User: The site on this target mixes two problems. Lysines (K43, K80, K105, K121, K129, K135) ask for acids, while a greasy surface built from L79, L128, F131, F132, P102 and I103 asks for flat, oily side chains. Between them sit acids such as E44, D83 and D122, which would repel a binder carrying negative charge in the wrong place. The target is tRNA(adenine(34)) deaminase from bacteria, and the binder is a 92-residue helical miniprotein that meets it mainly through helices 1 and 3.
Target sequence: MNKNIIIEKLKNLNEKAKKSGDVPISCIVVKDNKIVSEAYNMKEKLNDPTAHAEILAIKKAAKVLKTWNLKGCIIYVTLKPCDMCFEVIKEARIKSVNYILPIEKKVNNNIVFKQIVTSEKDSFSKELKEFFNNKR
Starting binder, the first incumbent: HMSRKEHARRFNQKVDFAEWMIQQLRQYPDNPQARALIARARALIAILEAAIDQLEDPGAPDIPQETLDQIIDAFLDLFDATFDFLEEIGRQ

Predicted complex (target, then binder):
Amino acid sequence: MNKNIIIEKLKNLNEKAKKSGDVPISCIVVKDNKIVSEAYNMKEKLNDPTAHAEILAIKKAAKVLKTWNLKGCIIYVTLKPCDMCFEVIKEARIKSVNYILPIEKKVNNNIVFKQIVTSEKDSFSKELKEFFNNKR
Amino acid sequence: HMSRKEHARRFNQKVDFAEWMIQQLRQYPDNPQARALIARARALIAILEAAIDQLEDPGAPDIPQETLDQIIDAFLDLFDATFDFLEEIGRQ
Repeated sequence: MNKNIIIEKLKNLNEKAKKSGDVPISCIVVKDNKIVSEAYNMKEKLNDPTAHAEILAIKKAAKVLKTWNLKGCIIYVTLKPCDMCFEVIKEARIKSVNYILPIEKKVNNNIVFKQIVTSEKDSFSKELKEFFNNKR
Repeated sequence: HMSRKEHARRFNQKVDFAEWMIQQLRQYPDNPQARALIARARALIAILEAAIDQLEDPGAPDIPQETLDQIIDAFLDLFDATFDFLEEIGRQ
């Protein structure tokens, strides 16, 4: 899958999260070079503490593929998953997670985490920082 | 100008993000800078949670705007310090 297409979709999904006052984090699930699902953070919009982009994207992908077992799926996400989302990814049997932030060396574990190298990294971190700057 | 409810909502988002920062920093348990940043994050979470409790209590006094801004600035400083650390360690 073309990295620029993924990044552009993640940017557009982040705009949707911000529309409802949610932290701009988004996630895409890919299988066989096709986007299976897309989601963005909806914790505020849905009043649901589990409505993280990763959780929503996984649930949508499972419905589309008609199985809880997402072996062979690849996650693309703007921010490295938190502990809750990591455990859900593990339960879904997903072995490949790609994230834009933060920059990180390869980590040895059962899931291959890869940092997406992009010139857009600074725009994603600036977006998060601006979101959290609610003075005045 | 933001309502007490909106400030509490935005501070809760900062608590969540500070917890995420702690999760990333815990990958470097023997690094003194990572440990110092975790301690800063935990102290800031305690400050945020106390502020949220006050904002959500209709009987509690208002938090001065200067204090709210100082809390926001402390979070943004932690954000910068954490990402600077993660970027540096990620290049090594």
How far can the answers be trusted?

Expert: As far as modelling goes: every structure and every binding effect discussed here is computed, and none is measured. Each candidate is compared with the incumbent, the best design so far, and replaces it only if it is predicted to do better.

User: Start with binder R9, on helix 1. Its side chain hydrogen-bonds to the backbone of target G21 and packs against target E44. Would the edit R9E be predicted to help or hurt the interaction with the target?

Expert: Hurt, plainly, so the incumbent stays. E9 now sits near target E44, acid facing acid. Repulsion where there used to be attraction is the likely reason, and a new contact between binder R10 and target F131 does not make up for it in the prediction.

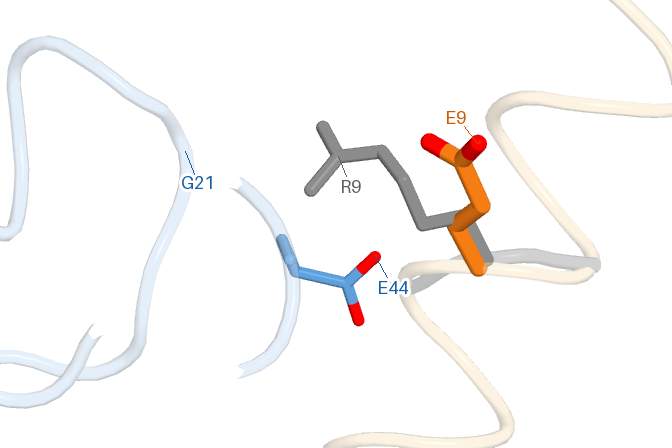
Binder edit R9E beside target G21 and E44, with the old side chain in gray, the new one in orange and target residues in blue. Throughout, dashed lines are the polar contacts of just the one model drawn; the text goes by what most predictions agree on, which may be fewer bonds.

User: Next, F17E and D80E together. F17, on helix 1, packs on target L79, L128 and F132. D80, on helix 3, packs on target K129 and forms a salt bridge with it. Does predicted binding drop?

Expert: Yes, by a large margin, and the incumbent stays. The model gives no dependable placement for either new side chain, so the contacts cannot be read. D80E keeps its charge, whereas F17E puts a charge where an aromatic ring met oily residues. That makes F17E the likelier culprit, though the pair was not separated.

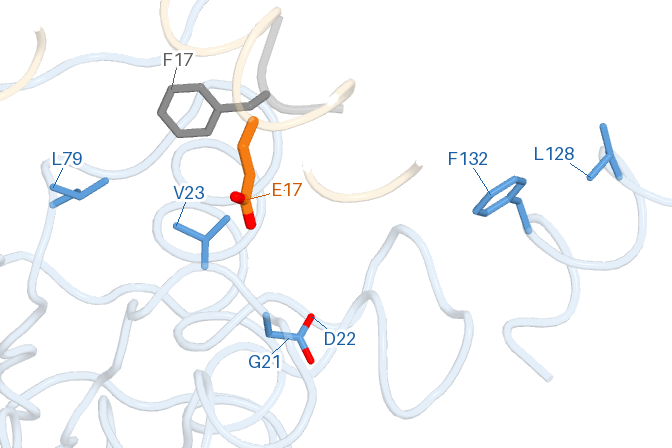
Binder edit F17E, drawn with target G21, D22, V23, L79, L128 and F132.

User: Now Y28F with D73L. Y28, in the loop after helix 1, has no steady contact with the target. D73, on helix 3, packs on target K135 and forms a salt bridge with it. Is affinity predicted to improve?

Expert: No, it is predicted to hold about steady, and the incumbent stays. F28 still finds no lasting partner, and L73 loses K135 altogether, since leucine has no charge to offer a lysine. Some neighbouring contacts go too, including the one between binder D69 and K135. That the ranking hardly moves suggests the D73 salt bridge contributes little, unless Y28F is compensating.

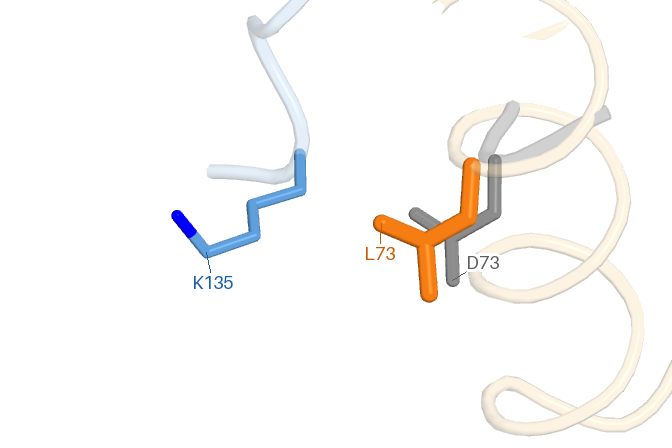
Binder edit D73L near target K135.

User: R9E again, this time with E87F. E87, towards the end of helix 3, packs on target I103 and forms a salt bridge with target K121. Is this pair predicted to be favourable for binding?

Expert: Unfavourable, plainly, so the incumbent stays. Neither new side chain has a trustworthy position. R9E already lowers predicted binding alone, so the pair says little about E87F, except that it does not rescue the loss.

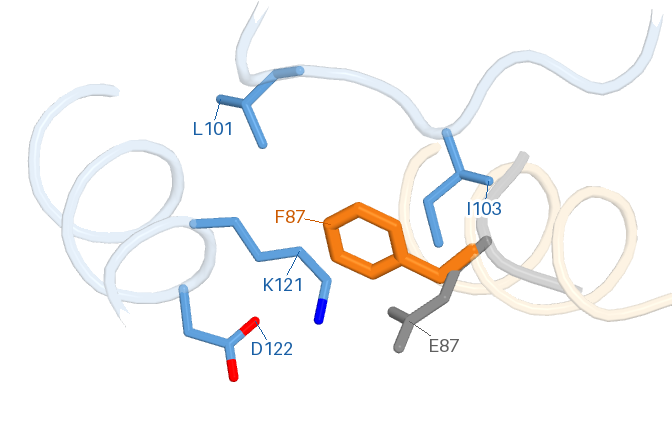
Binder edit E87F, drawn with target L101, I103, K121 and D122.

User: Take R9H and Q13N. R9 has the contacts with target G21 and E44 already described. Q13, one turn further along helix 1, also hydrogen-bonds to the backbone of G21 and packs on target V23 and F131. Is this candidate predicted to bind more strongly?

Expert: No, it is predicted to bind more weakly, and the incumbent stays. The new side chains are not placed with confidence. Both edits shorten a side chain, and histidine is mostly uncharged at neutral pH, so a weaker hold on this corner is a reasonable guess. Which edit matters more is unknown.

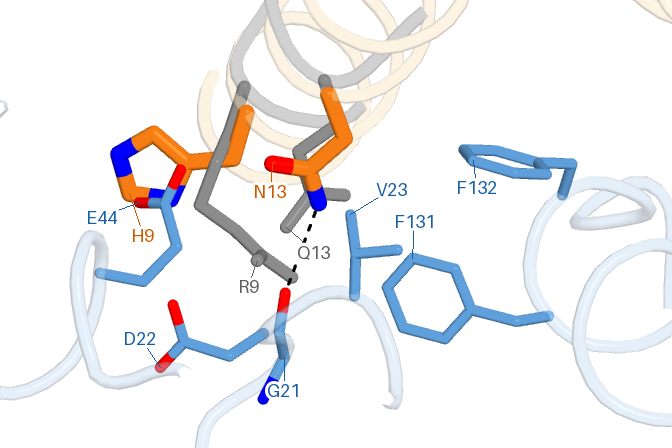
Binder edits Q13N and R9H, drawn with target G21, D22, V23, E44, F131 and F132.

User: D16S with E87R. D16, on helix 1, forms a salt bridge with target K43. E87 has its salt bridge with target K121 and its packing on I103. Would the pair be predicted to help or hurt?

Expert: Neither, really; the incumbent stays. S16 keeps a hydrogen bond to K43. R87 comes close to K121, like charge to like, but forms a salt bridge with target D122 and still packs on I103. One attraction probably stands in for another, because this stretch of the target carries both charges.

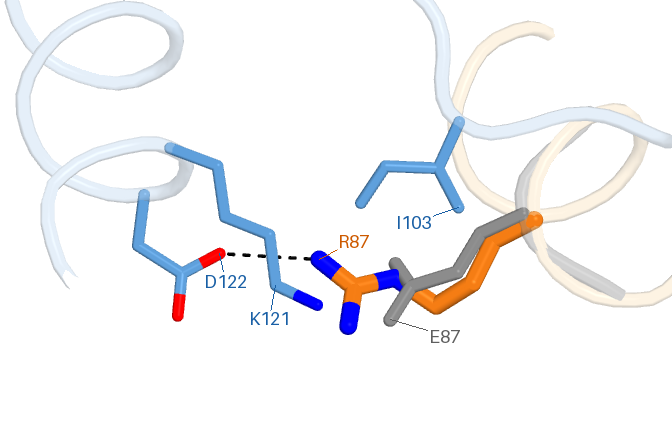
Binder edit E87R among target I103, K121 and D122.

User: K14L with E87D. K14, on helix 1, hydrogen-bonds to the backbone of target F132, packs on that residue and hydrogen-bonds to target N134. E87 is as before. Does predicted binding drop?

Expert: No, it holds about steady, and the incumbent stays. L14 still packs on F132 but gives up both hydrogen bonds. D87 keeps the K121 salt bridge and the I103 packing, and adds a hydrogen bond to the backbone of I103. Losses and gains may cancel, but the pair cannot show which edit does what.

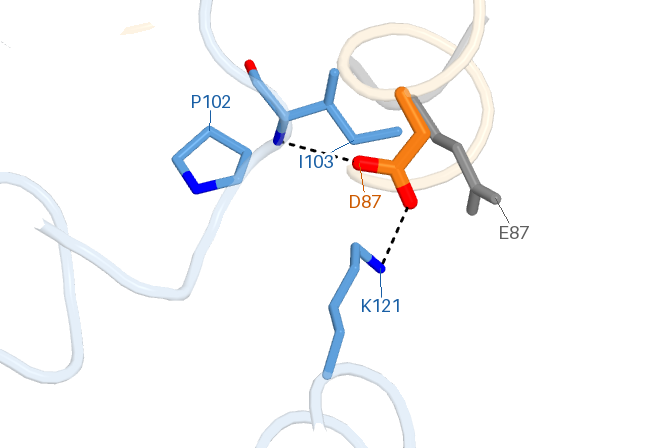
Binder edit E87D beside target P102, I103 and K121.

User: A single edit, D69N. D69, on helix 3, packs on target K135. Is it predicted to improve affinity?

Expert: No, affinity is predicted to stay about the same, and the incumbent stays. N69 packs on K135 just as D69 did. The two side chains are nearly the same size, and D69 had no salt bridge to lose.

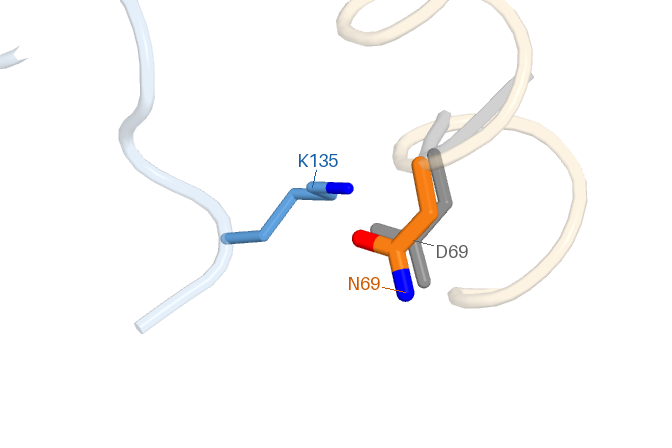
Binder edit D69N against target K135.

User: F17Y with I72V. F17 has its greasy contacts with target L79, L128 and F132, while I72, on helix 3, packs on target N134 and K135. Is the change predicted to be favourable?

Expert: No, plainly unfavourable, so the incumbent stays. Neither new side chain is placed reliably. Tyrosine adds a polar hydroxyl to a ring surrounded by oily residues, which may cost something, but I72V could share the blame.

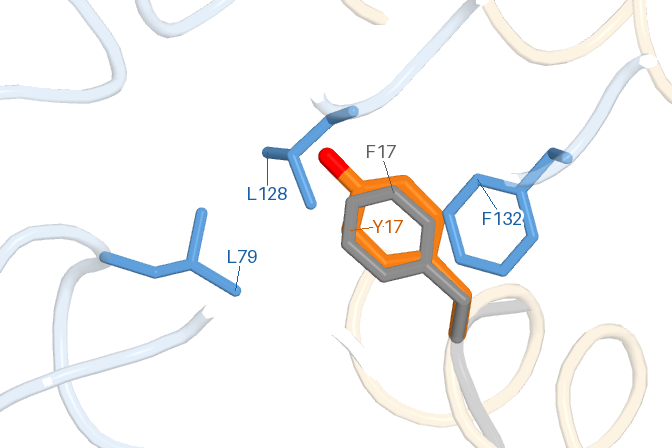
Binder edit F17Y, drawn with target L79, L128 and F132.

User: R26E with Q27Y, both near the end of helix 1. R26 has no steady target contact, and Q27 hydrogen-bonds to target K80. Is this candidate predicted to bind more strongly?

Expert: No, it appears comparable, and the incumbent stays. E26 still touches nothing steadily. Y27 swaps the hydrogen bond for packing on K80, a fair exchange by this prediction, since a ring can lie against a lysine's long chain.

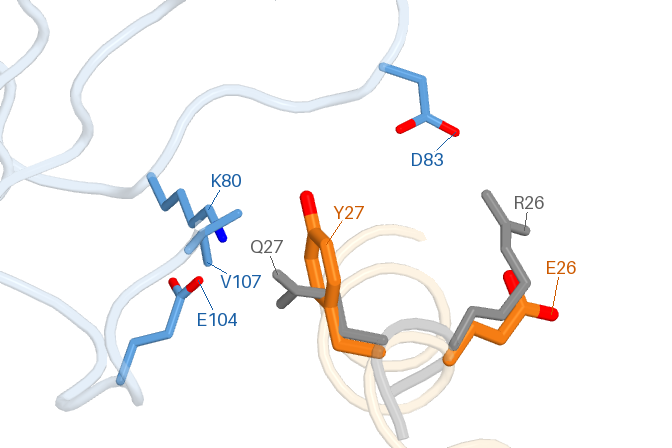
Binder edits Q27Y and R26E, drawn with target K80, D83, E104 and V107.

User: Y28F with E87D. Y28 still lacks a steady partner, and E87 still holds target K121 and packs on I103. Would the pair be predicted to help or hurt?

Expert: Help, plainly. This candidate becomes the incumbent, so F28 and D87 are carried forward. F28 only grazes target K105. D87 keeps K121 and I103 and gains a hydrogen bond to the I103 backbone, while binder F83 now packs on target P102. Each edit ranked about level in earlier company, so the gain belongs to the pair as far as anyone can tell.

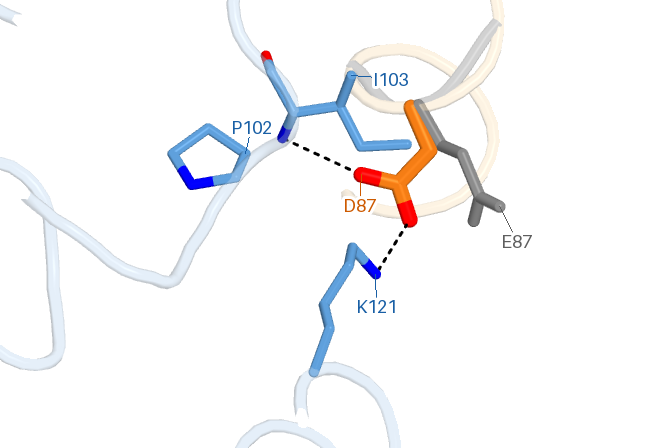
Binder edit E87D in the Y28F pair, with target P102, I103 and K121.

User: On that new incumbent, K14E with F17Y. K14 makes its hydrogen bonds to target N134 and the F132 backbone, and F17 packs on target L79, L128 and F132. Does predicted binding drop?

Expert: Yes, heavily, and the incumbent stays. Neither new side chain gets a dependable position. K14E reverses a charge and F17Y brings a hydroxyl into the greasy patch; either could be harmful, and the pair does not tell them apart.

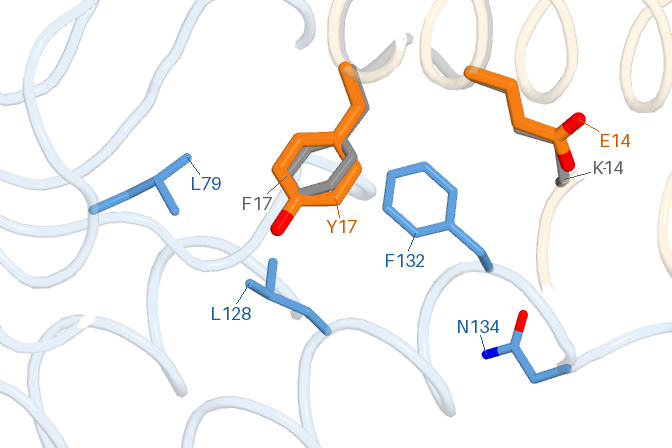
Binder edits F17Y and K14E, drawn with target L79, L128, F132 and N134.

User: L44V with I72V. L44, on helix 2, has no steady target contact, and I72 packs on target N134 and K135. Is affinity predicted to improve?

Expert: No, it is predicted to be about steady, and the incumbent stays. V44 remains away from the target. V72 keeps K135 but loses N134, as a shorter side chain might. Here I72V looks tolerable, which shifts some suspicion for the earlier F17Y and I72V loss towards F17Y.

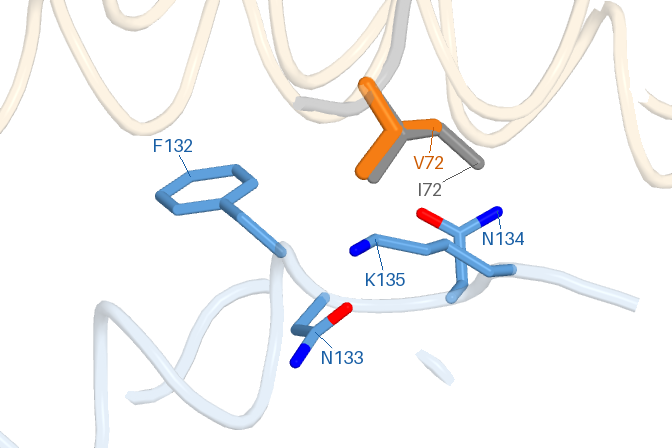
Binder edit I72V, drawn with target F132, N133, N134 and K135.

User: Q27Y by itself. In the incumbent, Q27 hydrogen-bonds to target K80. Is the edit predicted to be favourable?

Expert: Yes, plainly favourable. It becomes the incumbent, now carrying Y27, F28 and D87. Y27 leaves K80 and packs on target K106. A broad aromatic ring probably covers more of this lysine-rich edge than glutamine can.

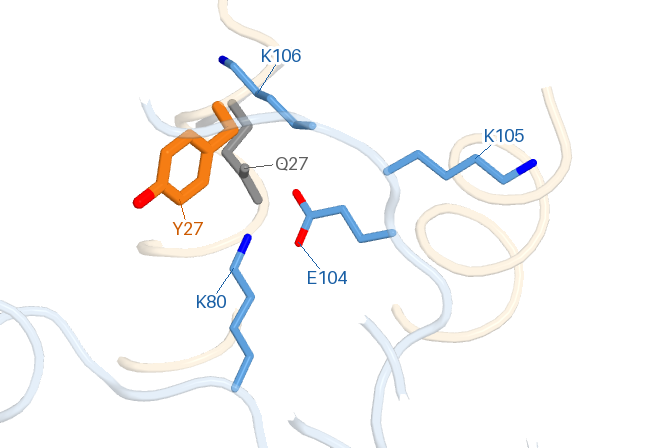
Binder edit Q27Y, drawn with target K80, E104, K105 and K106.

User: R10Q with D73N. R10, on helix 1, hydrogen-bonds to the backbone of target F131 and packs on target N134. D73 has its salt bridge with target K135. Is the candidate predicted to bind more strongly?

Expert: No, it appears comparable, and the incumbent stays. Q10 gives up F131 but hydrogen-bonds to N134 and packs on it. N73, without a charge, loses K135. This is the second time D73's salt bridge disappears with little predicted effect.

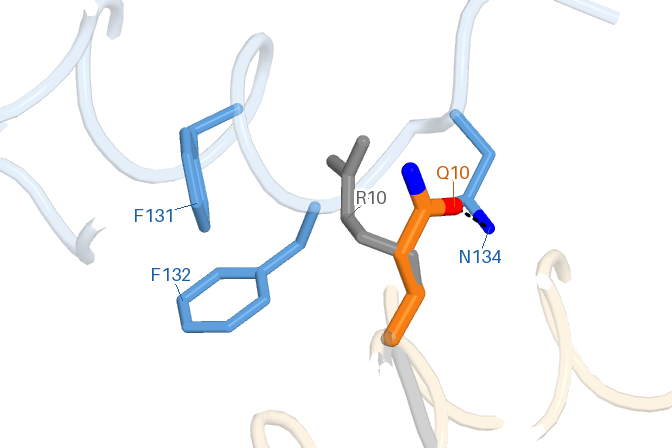
Binder edit R10Q, drawn with target F131, F132 and N134.

User: H1R with F28L. H1, at the start of the chain, lightly brushes target R136. F28 now packs on target E104. Would the pair be predicted to help or hurt?

Expert: Hurt, plainly, so the incumbent stays. R1 and L28 both end up without a steady partner. Losing the aromatic ring at position 28 is the likelier cause, since H1 had little contact to lose, but the edits were not tried apart.

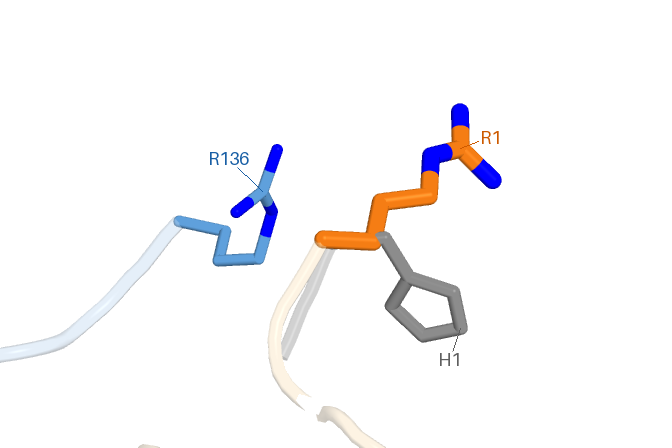
Binder edit H1R near target R136.

User: M2L with H7Y. M2, in the leading loop, packs on target N134, and H7, early in helix 1, just reaches the same residue. Does predicted binding drop?

Expert: No, it climbs, and by a large margin. This is the new incumbent, with L2 and Y7 added. The local contacts don't explain it: both new side chains touch N134 only lightly. Elsewhere Y27 now packs on target K105 and V107, and binder Q24 packs on P102, while D87 loses its contacts with I103. How the edits lead to those shifts is unclear, and so is each one's share.

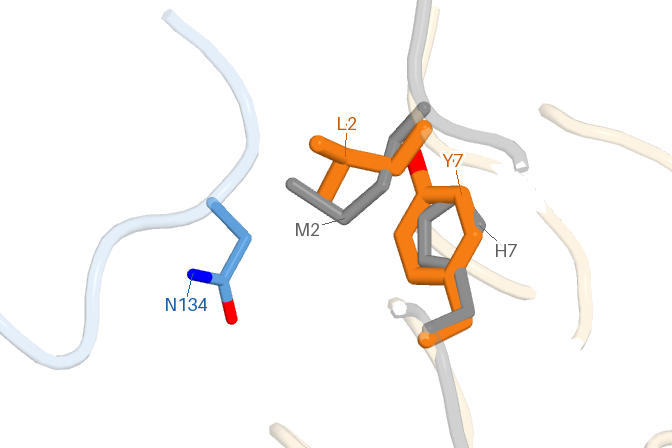
Binder edits M2L and H7Y around target N134.

User: R9F, alone. R9 still hydrogen-bonds to the backbone of target G21 and packs on target E44. Is affinity predicted to improve?

Expert: No, it is predicted to fall sharply, and the incumbent stays. F9 still packs on E44 but cannot make the hydrogen bond to G21. That bond was also missing in the level-ranked K14L and D69N candidates, so the lost positive charge beside an acid is the better explanation.

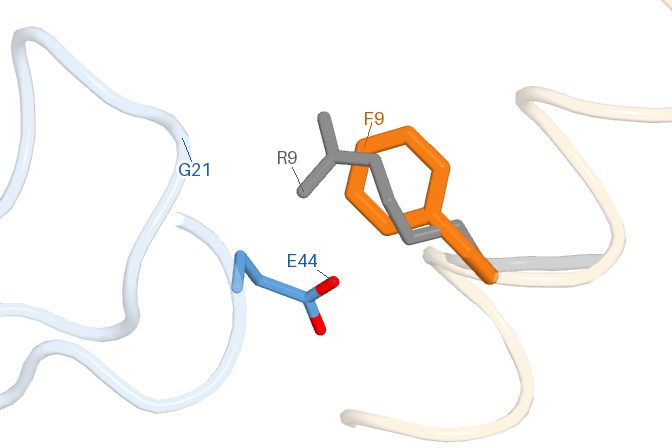
Binder edit R9F beside target G21 and E44.

User: F17Y with W20F. F17 packs on target L79, L128 and F132. W20, one turn along helix 1, packs on target L79 and P102 and hydrogen-bonds to the backbone of K80. Is the pair predicted to be favourable?

Expert: Unfavourable, by a large margin, so the incumbent stays. Y17 touches the same residues as F17, and F20 packs on L79, K80, C82 and P102 but loses the hydrogen bond, as phenylalanine has no polar group to make it. Contacts alone would not foretell so large a drop. The lost bond and the hydroxyl among oily residues are both plausible causes.

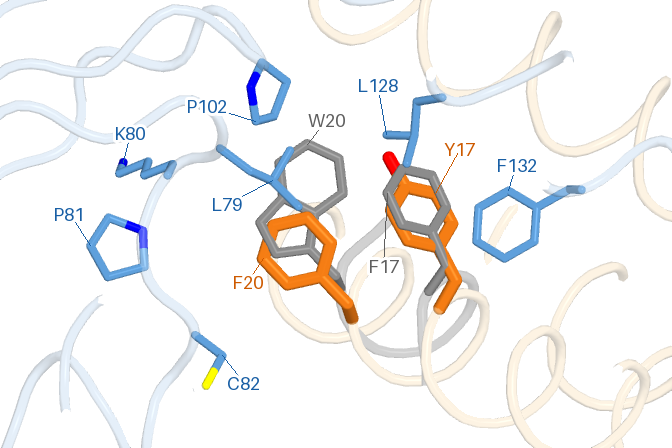
Binder edits W20F and F17Y, drawn with target L79, K80, P81, C82, P102, L128 and F132.

User: Which design stands as the overall best?

Expert: The one carrying M2L, H7Y, Q27Y, Y28F and E87D. It is predicted to bind far better than the start, through an interface modelled with confidence.
Best design: HLSRKEYARRFNQKVDFAEWMIQQLRYFPDNPQARALIARARALIAILEAAIDQLEDPGAPDIPQETLDQIIDAFLDLFDATFDFLDEIGRQ

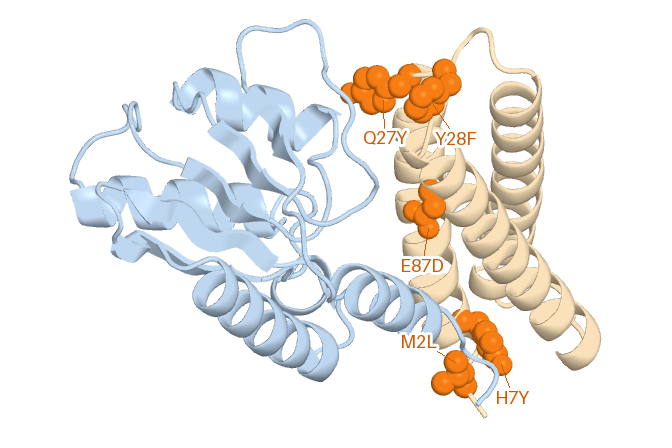
The whole final complex, target in pale blue and binder in pale orange, with side chains that differ from the start shown as orange spheres.

User: So what does this target want from a binder?

Expert: The predictions favor a positive charge at position 9, facing target E44: glutamate and phenylalanine both fail there alone, and histidine fails in company. They favor a purely oily aromatic at 17, against L79, L128 and F132. Every candidate that changes F17 loses, although always with a second edit. W20 is best kept, with the same caution.

At the edge near K105 and V107, the predictions favor aromatics at 27 and 28. Q27Y helps by itself once F28 and D87 are in place; the case for F28 rests on pairs. At 87, a short acid suits K121 and is part of a winning pair, but arginine holds level by turning to D122, so charge there is flexible. Leucine at 2 and tyrosine at 7 are worth keeping together, though their contacts don't say why.

Other positions look forgiving. D69N is neutral alone, and edits at 10, 16 and 73 sit in level-ranked pairs, so a salt bridge to K43 or K135 seems less critical than it looks. K14 tolerates leucine in one pair, while glutamate there belongs to a heavy loss. What to avoid, then, is an acid near E44, polar or charged groups in the F17 pocket, and the assumption that every visible contact matters equally.